Client: The target is an aminotransferase from Actinomycetes: MRTEGPAEAHRDGHDLRHHGDAEVRDDGSALVDLAVNVRADTPPRWLRERVAASLDGLAAYPDGRAARAAVAARHGLPVERVLLTAGAAEAFVLLARALKVRRPVVVHPQFTEPEAALRDAGHSVDRVVLRAEDGFRLDPAAVPETADLVVVGNPTNPTSVLHPARTIRRLARPGRTLVVDEAFMDAVPGEREALAGHTDVPGLVVLRSLTKTWGLAGLRIGYVLAAPETVADLERAQPLWPVSTPALVAAEACMGAQALAEAAHAAHRVAADRAHLVAGLEEFADDGVRVVGPAQGPFVLVRLPRAAAVRGRLRALGFAVRRGDTFPGLDGEWLRLAVRDRTTVNRFLQALDQALALTR

The starting binder is: SDEELKKKRKKIRKIQRKAYKDLRKDDDVDIDTSNDFFKDAYKFLNAVFDSGTYTDEHEKKLKKIFKKYGLDYDDYA

Folding the sequences together gives this model.
Amino acid sequence: MRTEGPAEAHRDGHDLRHHGDAEVRDDGSALVDLAVNVRADTPPRWLRERVAASLDGLAAYPDGRAARAAVAARHGLPVERVLLTAGAAEAFVLLARALKVRRPVVVHPQFTEPEAALRDAGHSVDRVVLRAEDGFRLDPAAVPETADLVVVGNPTNPTSVLHPARTIRRLARPGRTLVVDEAFMDAVPGEREALAGHTDVPGLVVLRSLTKTWGLAGLRIGYVLAAPETVADLERAQPLWPVSTPALVAAEACMGAQALAEAAHAAHRVAADRAHLVAGLEEFADDGVRVVGPAQGPFVLVRLPRAAAVRGRLRALGFAVRRGDTFPGLDGEWLRLAVRDRTTVNRFLQALDQALALTR
Amino acid sequence: SDEELKKKRKKIRKIQRKAYKDLRKDDDVDIDTSNDFFKDAYKFLNAVFDSGTYTDEHEKKLKKIFKKYGLDYDDYA
Repeated sequence: MRTEGPAEAHRDGHDLRHHGDAEVRDDGSALVDLAVNVRADTPPRWLRERVAASLDGLAAYPDGRAARAAVAARHGLPVERVLLTAGAAEAFVLLARALKVRRPVVVHPQFTEPEAALRDAGHSVDRVVLRAEDGFRLDPAAVPETADLVVVGNPTNPTSVLHPARTIRRLARPGRTLVVDEAFMDAVPGEREALAGHTDVPGLVVLRSLTKTWGLAGLRIGYVLAAPETVADLERAQPLWPVSTPALVAAEACMGAQALAEAAHAAHRVAADRAHLVAGLEEFADDGVRVVGPAQGPFVLVRLPRAAAVRGRLRALGFAVRRGDTFPGLDGEWLRLAVRDRTTVNRFLQALDQALALTR
Repeated sequence: SDEELKKKRKKIRKIQRKAYKDLRKDDDVDIDTSNDFFKDAYKFLNAVFDSGTYTDEHEKKLKKIFKKYGLDYDDYA
């Protein structure tokens, strides 16, 4: 018997199941999309062709071994430390259900699915809410010593804050699972501050995603890097053949040397385009627009007066942006903006100027 | 200097926004015309930013943009 719907039951000021796709889901295909964090012009043609060719093999059950080995090789890890998942959403469900968790802590604001999955599994979730006044920087001392699971995003969605790896490491404790959501780490040049591939942090679980950089949101593919015993526990809770053949082929293809070089180049392009967006947003300081910085992910969080009204006017002008008030720790004065190319950003900044003129 | 240019662009933006709001309130001006004014105004600000300076030619172009839409820039300056 289900006693409540997941998102509606958790409407204590925040809709945990509201995501960026809600901004474009209905009739939103005519909008310029700055709400969804998937990189524009993806998946690339070579990847689409690889995925399309995989359809010749659909009569056989999926075999994840080659993709798992490719991920392991990419991170310099033994295969026993790798688990492929049907996106980060499955990874959070597995973490919530397969591990013994008594006092989970989620560091907010961040992506809401970790808390939603923990609550759906019947856990009471404690929040550590980072403050705008502190630049949303992590303070490890704020996390209770008794927490046996801690979730932090790095770089954090929606704040775009990149926490130093040494700061995150201070959360590690004997008997604690430390979950680091690195879904956007491949958008950070050189993947500086990444903990993927580290084997010397007790209880570390790293989540990685292929959906954002490669435009694979529709395939549902990601992976977990953790100690072999943790991977085994998660795998036992996973349905058989959890990842489809097209998703496995995409995962393997994205681990090749040329694909990794393409992702690294894209990360540098995103950094340049982000700098252009930030510079343009700073022109609106007198309107009360404040950028959370320095932003390190493929999106920027902004604070501005009457953000809901401005968002409505931006939509009327053809632009979808992500409302911030569905993230715990953020109120109605926040918007998240995906980084786009310079031409798109210039059109957006024109629309923002126009929206601000009408809103006062 | 960069600071002087930034101040000039801010002043021009406020003038252009006021003119835009005046066009929106005018019953004889359709919304497409007011949107075209704002597009021209925004392109002007970008051109000033890209050039790194504000010249007499920029001033003439700004006045010409206002005149194109039936406005007198000097009423706003």

All structures and binding changes here are computed predictions, not measurements.

The first step is p.Arg17Lys. In the binder's first helix, Arg17 forms salt bridges with the target's Asp287 and Asp353 and rests against Ala357. Does the mutation make the association less stable?

Consultant: Yes, it is predicted to be far less stable, and no reliable binding arrangement emerges. Lysine keeps the charge, but probably lacks the reach and broad guanidinium group to engage both aspartates. The starting design remains the baseline.

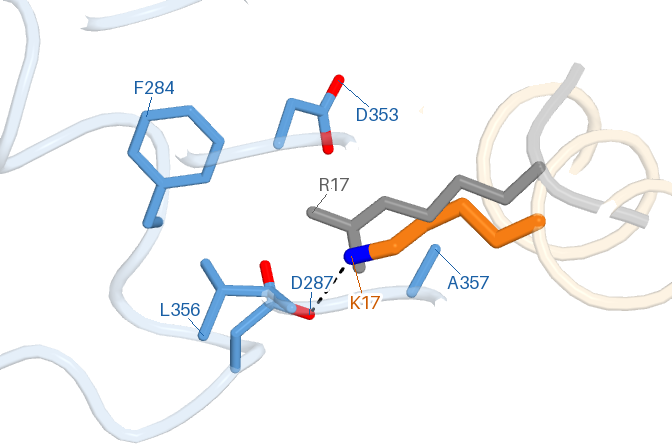
Binder mutation p.Arg17Lys near target Asp287, Asp353 and Ala357, with the old side chain gray, the new one orange and target residues blue. These views use one predicted model apiece and draw its polar contacts as dashes; the text goes by what most predictions agree on, which may be fewer bonds.

Client: Phe49, in the binder's second helix, has no consistent contact with the target. Is p.Phe49Arg tolerated without loss of affinity?

Consultant: Yes, and predicted affinity even improves greatly. Arg49 only grazes the target's Glu283, so the contacts don't explain a gain this large. This variant becomes the baseline.

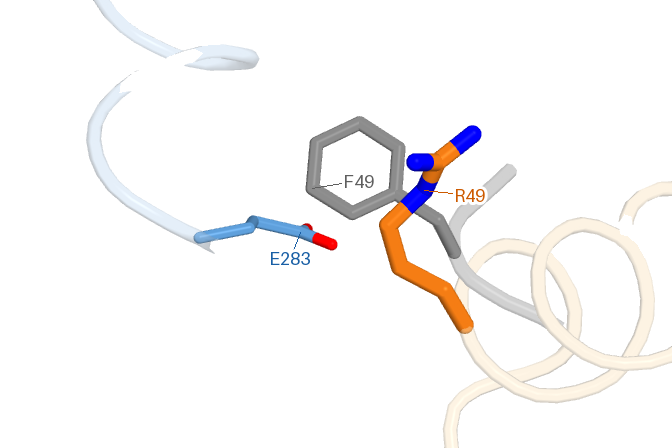
Binder mutation p.Phe49Arg beside target Glu283.

Client: Lys10, in the binder's first helix, lies against the target's Asp286 and forms a salt bridge with it. Does p.Lys10Ile improve binding?

Consultant: Yes, an improvement is predicted, and it carries forward. Ile10 packs against the target's Glu283, while the binder's Lys14 takes over the Asp286 bridge. Binder Arg13 trades its Glu283 salt bridge for packing on Asp353, and binder Lys39 loses its packing on Gln350. The gain may come from adding nonpolar contact while keeping Asp286 paired.

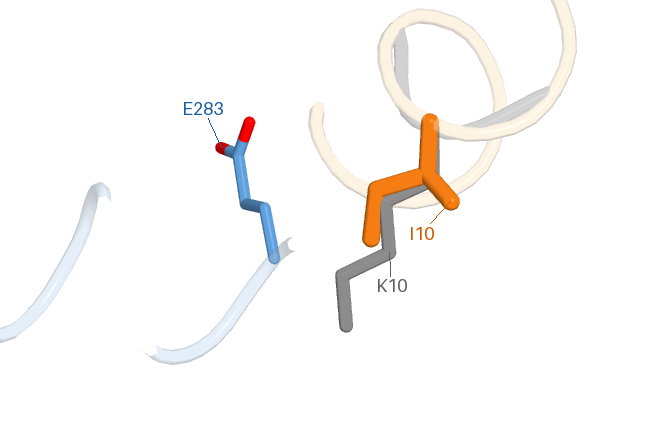
Binder mutation p.Lys10Ile beside target Glu283, with the old binder laid onto the new pose.

Client: Nearby, the binder's Arg13 bridges the target's Asp287 and Asp353, hydrogen-bonds to the Glu283 backbone and packs against Phe284. Does p.Arg13Gln reduce binding?

Consultant: Yes, predicted binding falls sharply, and the binder can't be placed with confidence. Glutamine can donate hydrogen bonds, but it is shorter and neutral, so it presumably can't satisfy this acidic site. Arg13 stays.

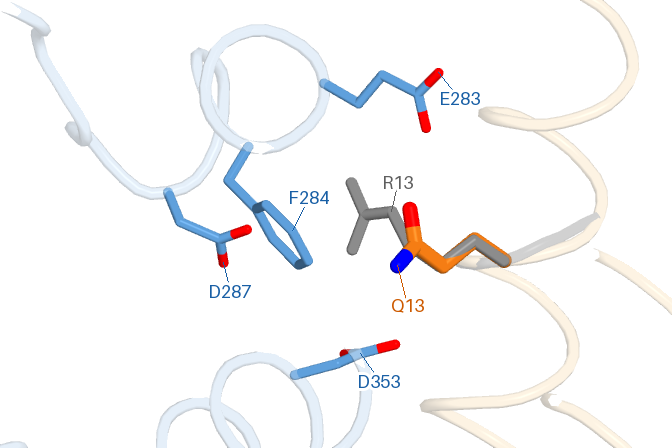
Binder mutation p.Arg13Gln laid onto the baseline pose, among target Glu283, Phe284, Asp287 and Asp353.

Client: Back to the binder's Arg17, with its two aspartate bridges and its contact with Ala357. Is binding impaired by p.Arg17Ile?

Consultant: Yes, severely, in the prediction. Ile17 still meets the target's Ala357, as binder Phe38 now does, but both bridges vanish. The binder's Ile10 and Arg13 also lose their Glu283 contacts, and Arg13 its packing on Asp353. Taken with lysine, this suggests that neither charge nor packing alone suffices. Arg17 stays.

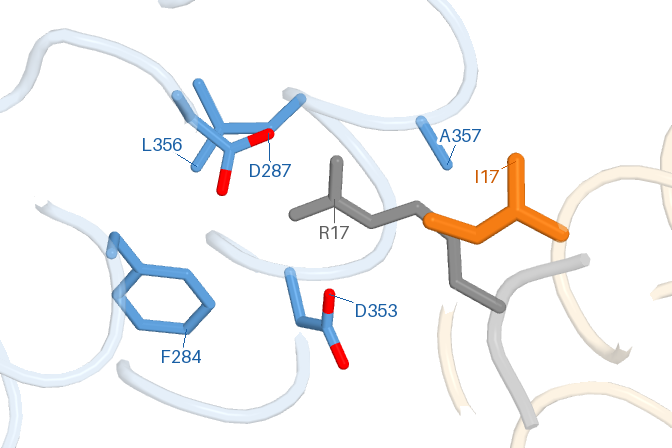
Binder mutation p.Arg17Ile near target Asp287, Asp353 and Ala357.

Client: In the binder's second helix, Phe38 sits against the target's Gln350, Asp353 and Gln354. Does p.Phe38Thr destabilize the association?

Consultant: Yes, the modelled association is less stable, so the baseline stands. Thr38 reaches both glutamines but not Asp353, and binder Arg49 loses a contact with the target's His276. A small, polar side chain may cover this helical surface poorly.

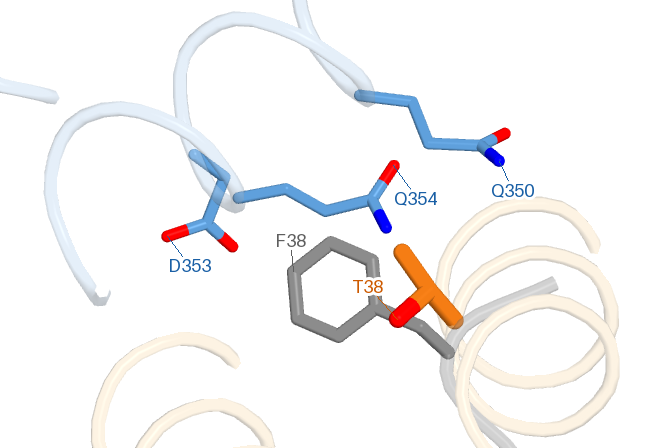
Binder mutation p.Phe38Thr facing target Gln350, Asp353 and Gln354.

Client: One turn along, the binder's Tyr42 packs against the target's Leu349, Gln350 and Asp353, and hydrogen-bonds to that aspartate. Is p.Tyr42Trp tolerated without losing affinity?

Consultant: Yes, and computed affinity improves, making this the new baseline. Trp42 keeps all those contacts and also reaches the target's Phe284. The larger indole probably buries more hydrophobic surface while still offering a hydrogen-bond donor.

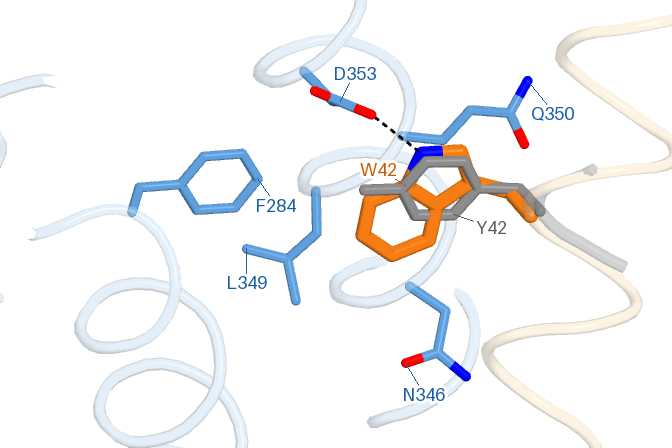
Binder mutation p.Tyr42Trp among target Phe284, Leu349, Gln350 and Asp353.

Client: Lys39, on the same binder helix, only brushes the target's Gln350. Is p.Lys39Ser an improvement?

Consultant: No, predicted binding is neither better nor worse. Serine's contact with Gln350 is just as faint, suggesting that lysine's length and charge add little. The baseline keeps Lys39.

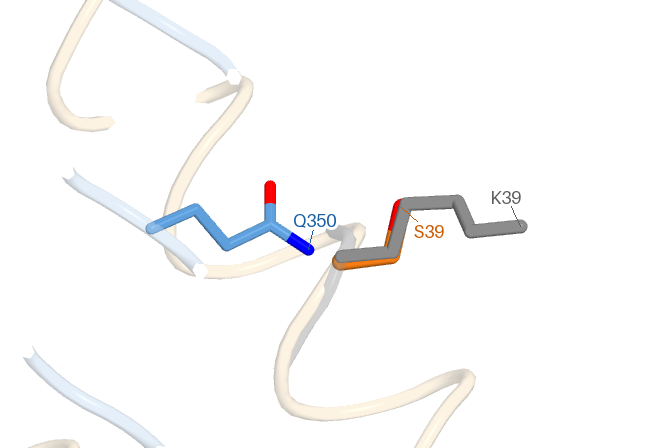
Binder mutation p.Lys39Ser beside target Gln350.

Client: Arg24, in the binder's first helix, makes marginal contact with the target's Leu358. Does p.Arg24Leu reduce binding?

Consultant: No, binding is expected to hold, and the baseline is unchanged. Leu24 also just skims Leu358, probably too lightly for a hydrophobic pairing to pay. Elsewhere, binder Arg49 loses a hydrogen bond to the target's Asn346 at no evident cost.

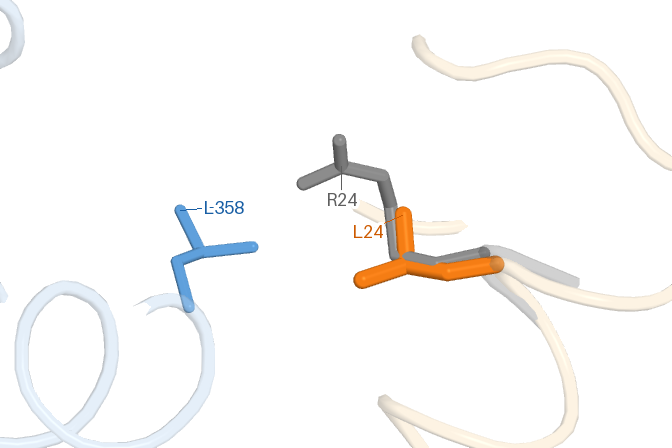
Binder mutation p.Arg24Leu beside target Leu358.

Client: The binder's Arg13 still engages both aspartates, Phe284 and the Glu283 backbone. Is binding impaired by p.Arg13Tyr?

Consultant: Yes, the predicted impairment is large, with no dependable pose. Tyrosine offers bulk and a hydroxyl but, like glutamine, no positive charge, which this site appears to need. Arg13 is retained.

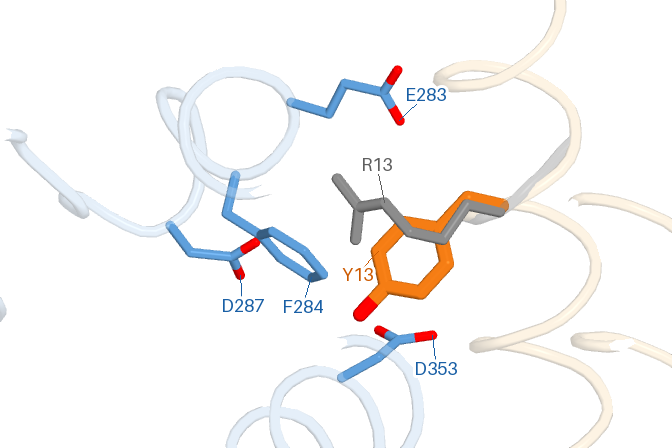
Binder mutation p.Arg13Tyr laid onto the baseline pose, among target Glu283, Phe284, Asp287 and Asp353.

Client: The binder's Phe38 still covers the target's Gln350, Asp353 and Gln354. Does p.Phe38Val make the association less stable?

Consultant: No, predicted stability is about the same, and Phe38 stays. Valine touches only the glutamines, as threonine did, so losing Asp353 can't alone explain threonine's result. The two are similar in shape, which points to a preference for nonpolar character, though this baseline also has Trp42, which might cushion the change.

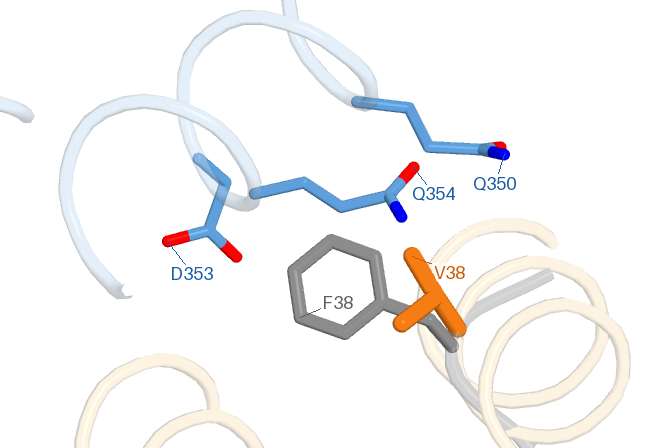
Binder mutation p.Phe38Val facing target Gln350, Asp353 and Gln354.

Client: Is p.Lys39Arg, at the binder lysine that brushes the target's Gln350, tolerated without loss of affinity?

Consultant: Yes, with modelled affinity essentially unchanged. Arginine makes the same glancing contact and finds no acidic partner on the target, which may be why it adds nothing. It isn't carried forward.

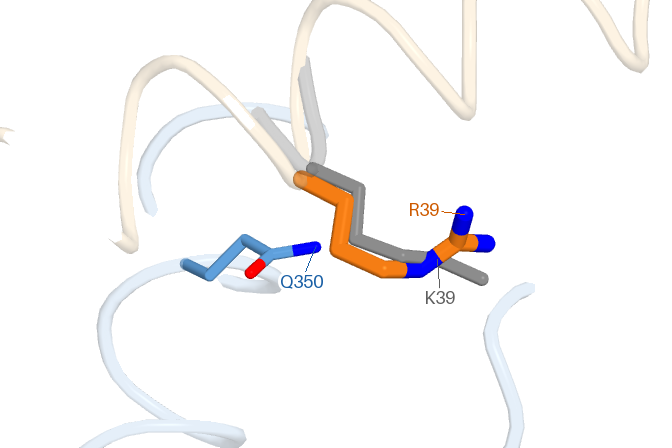
Binder mutation p.Lys39Arg beside target Gln350.

Client: Does p.Lys39Asn, replacing that same lightly touching lysine, improve binding?

Consultant: No, the prediction is about level, so Lys39 remains. Asn39 does form a hydrogen bond to the target's Gln350, but at the interface's rim such a bond probably just replaces one with water.

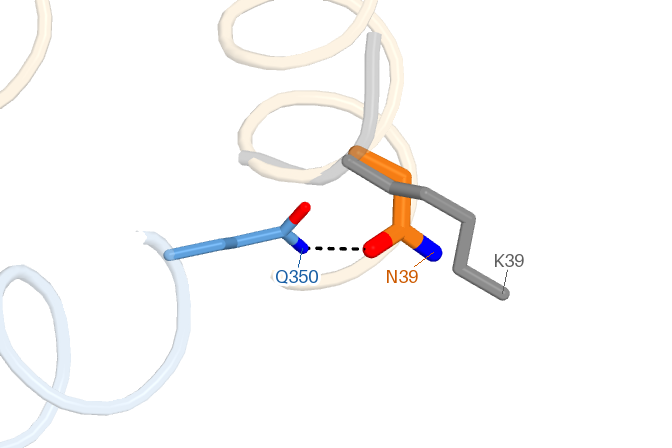
Binder mutation p.Lys39Asn beside target Gln350.

Client: Asp50, in the binder's second helix, forms a salt bridge with the target's Arg342. Does p.Asp50Glu reduce binding?

Consultant: No, computed binding holds. Glu50 keeps the bridge, so either acid seems to fit. Binder Arg49 moves away from the like-charged Arg342 and swaps its hydrogen bond to Asn346 for one to the His276 backbone. The baseline keeps Asp50.

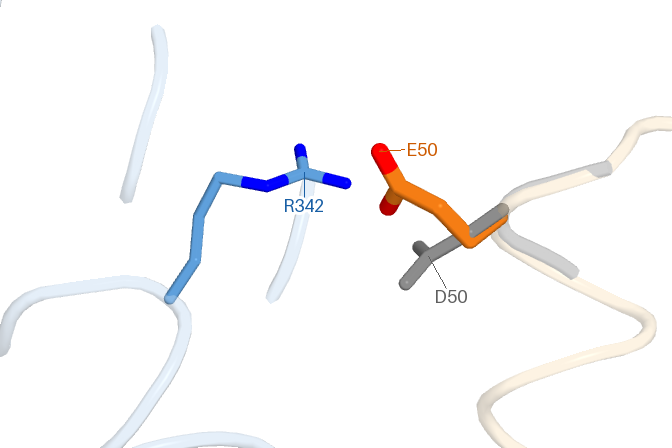
Binder mutation p.Asp50Glu beside target Arg342.

Client: In the baseline, the binder's Arg49 packs against the target's His276, hydrogen-bonds to Asn346 and lies close to the positive Arg342. Is binding impaired by p.Arg49Ser?

Consultant: No, it's predicted to be preserved, although Ser49 makes no lasting contact. Relief of repulsion may offset the lost interactions. The earlier gain might also owe more to removing phenylalanine than to adding arginine, though the baseline has changed since. Arg49 stays.

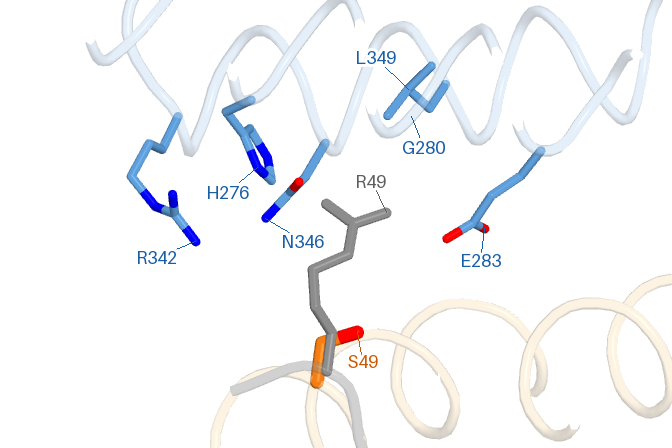
Binder mutation p.Arg49Ser near target His276, Arg342 and Asn346.

Client: Which design is best overall?

Consultant: The one carrying p.Lys10Ile + p.Tyr42Trp + p.Phe49Arg. It is predicted to bind far better than the start, through a confidently modelled interface: SDEELKKKRIKIRKIQRKAYKDLRKDDDVDIDTSNDFFKDAWKFLNAVRDSGTYTDEHEKKLKKIFKKYGLDYDDYA

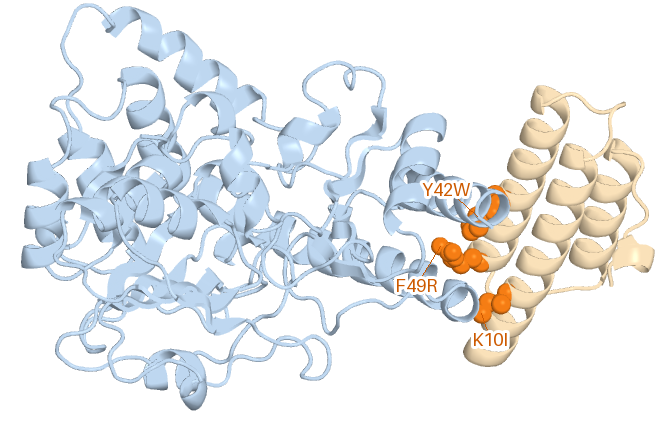
The final complex, with the target pale blue, the binder pale orange and side chains that differ from the start as orange spheres.

Client: What does this target want from a binder?

Consultant: Above all, the predictions favor arginines at binder positions 13 and 17, both pairing with the target's Asp287 and Asp353. They favor tryptophan over tyrosine at 42, reaching Phe284 and Leu349 while hydrogen-bonding to Asp353, and isoleucine at 10, with Lys14 serving Asp286. Position 38 seems to want a nonpolar side chain, and either acid at 50 can pair with Arg342. The binder's Tyr20 and Asn35 hydrogen-bond to Gln354, but their importance is untested.

Positions 24 and 39 look permissive, and 49 accepts arginine or serine. The predictions argue against phenylalanine at 49, threonine at 38 and, most strongly, replacing either central arginine, even with lysine at 17.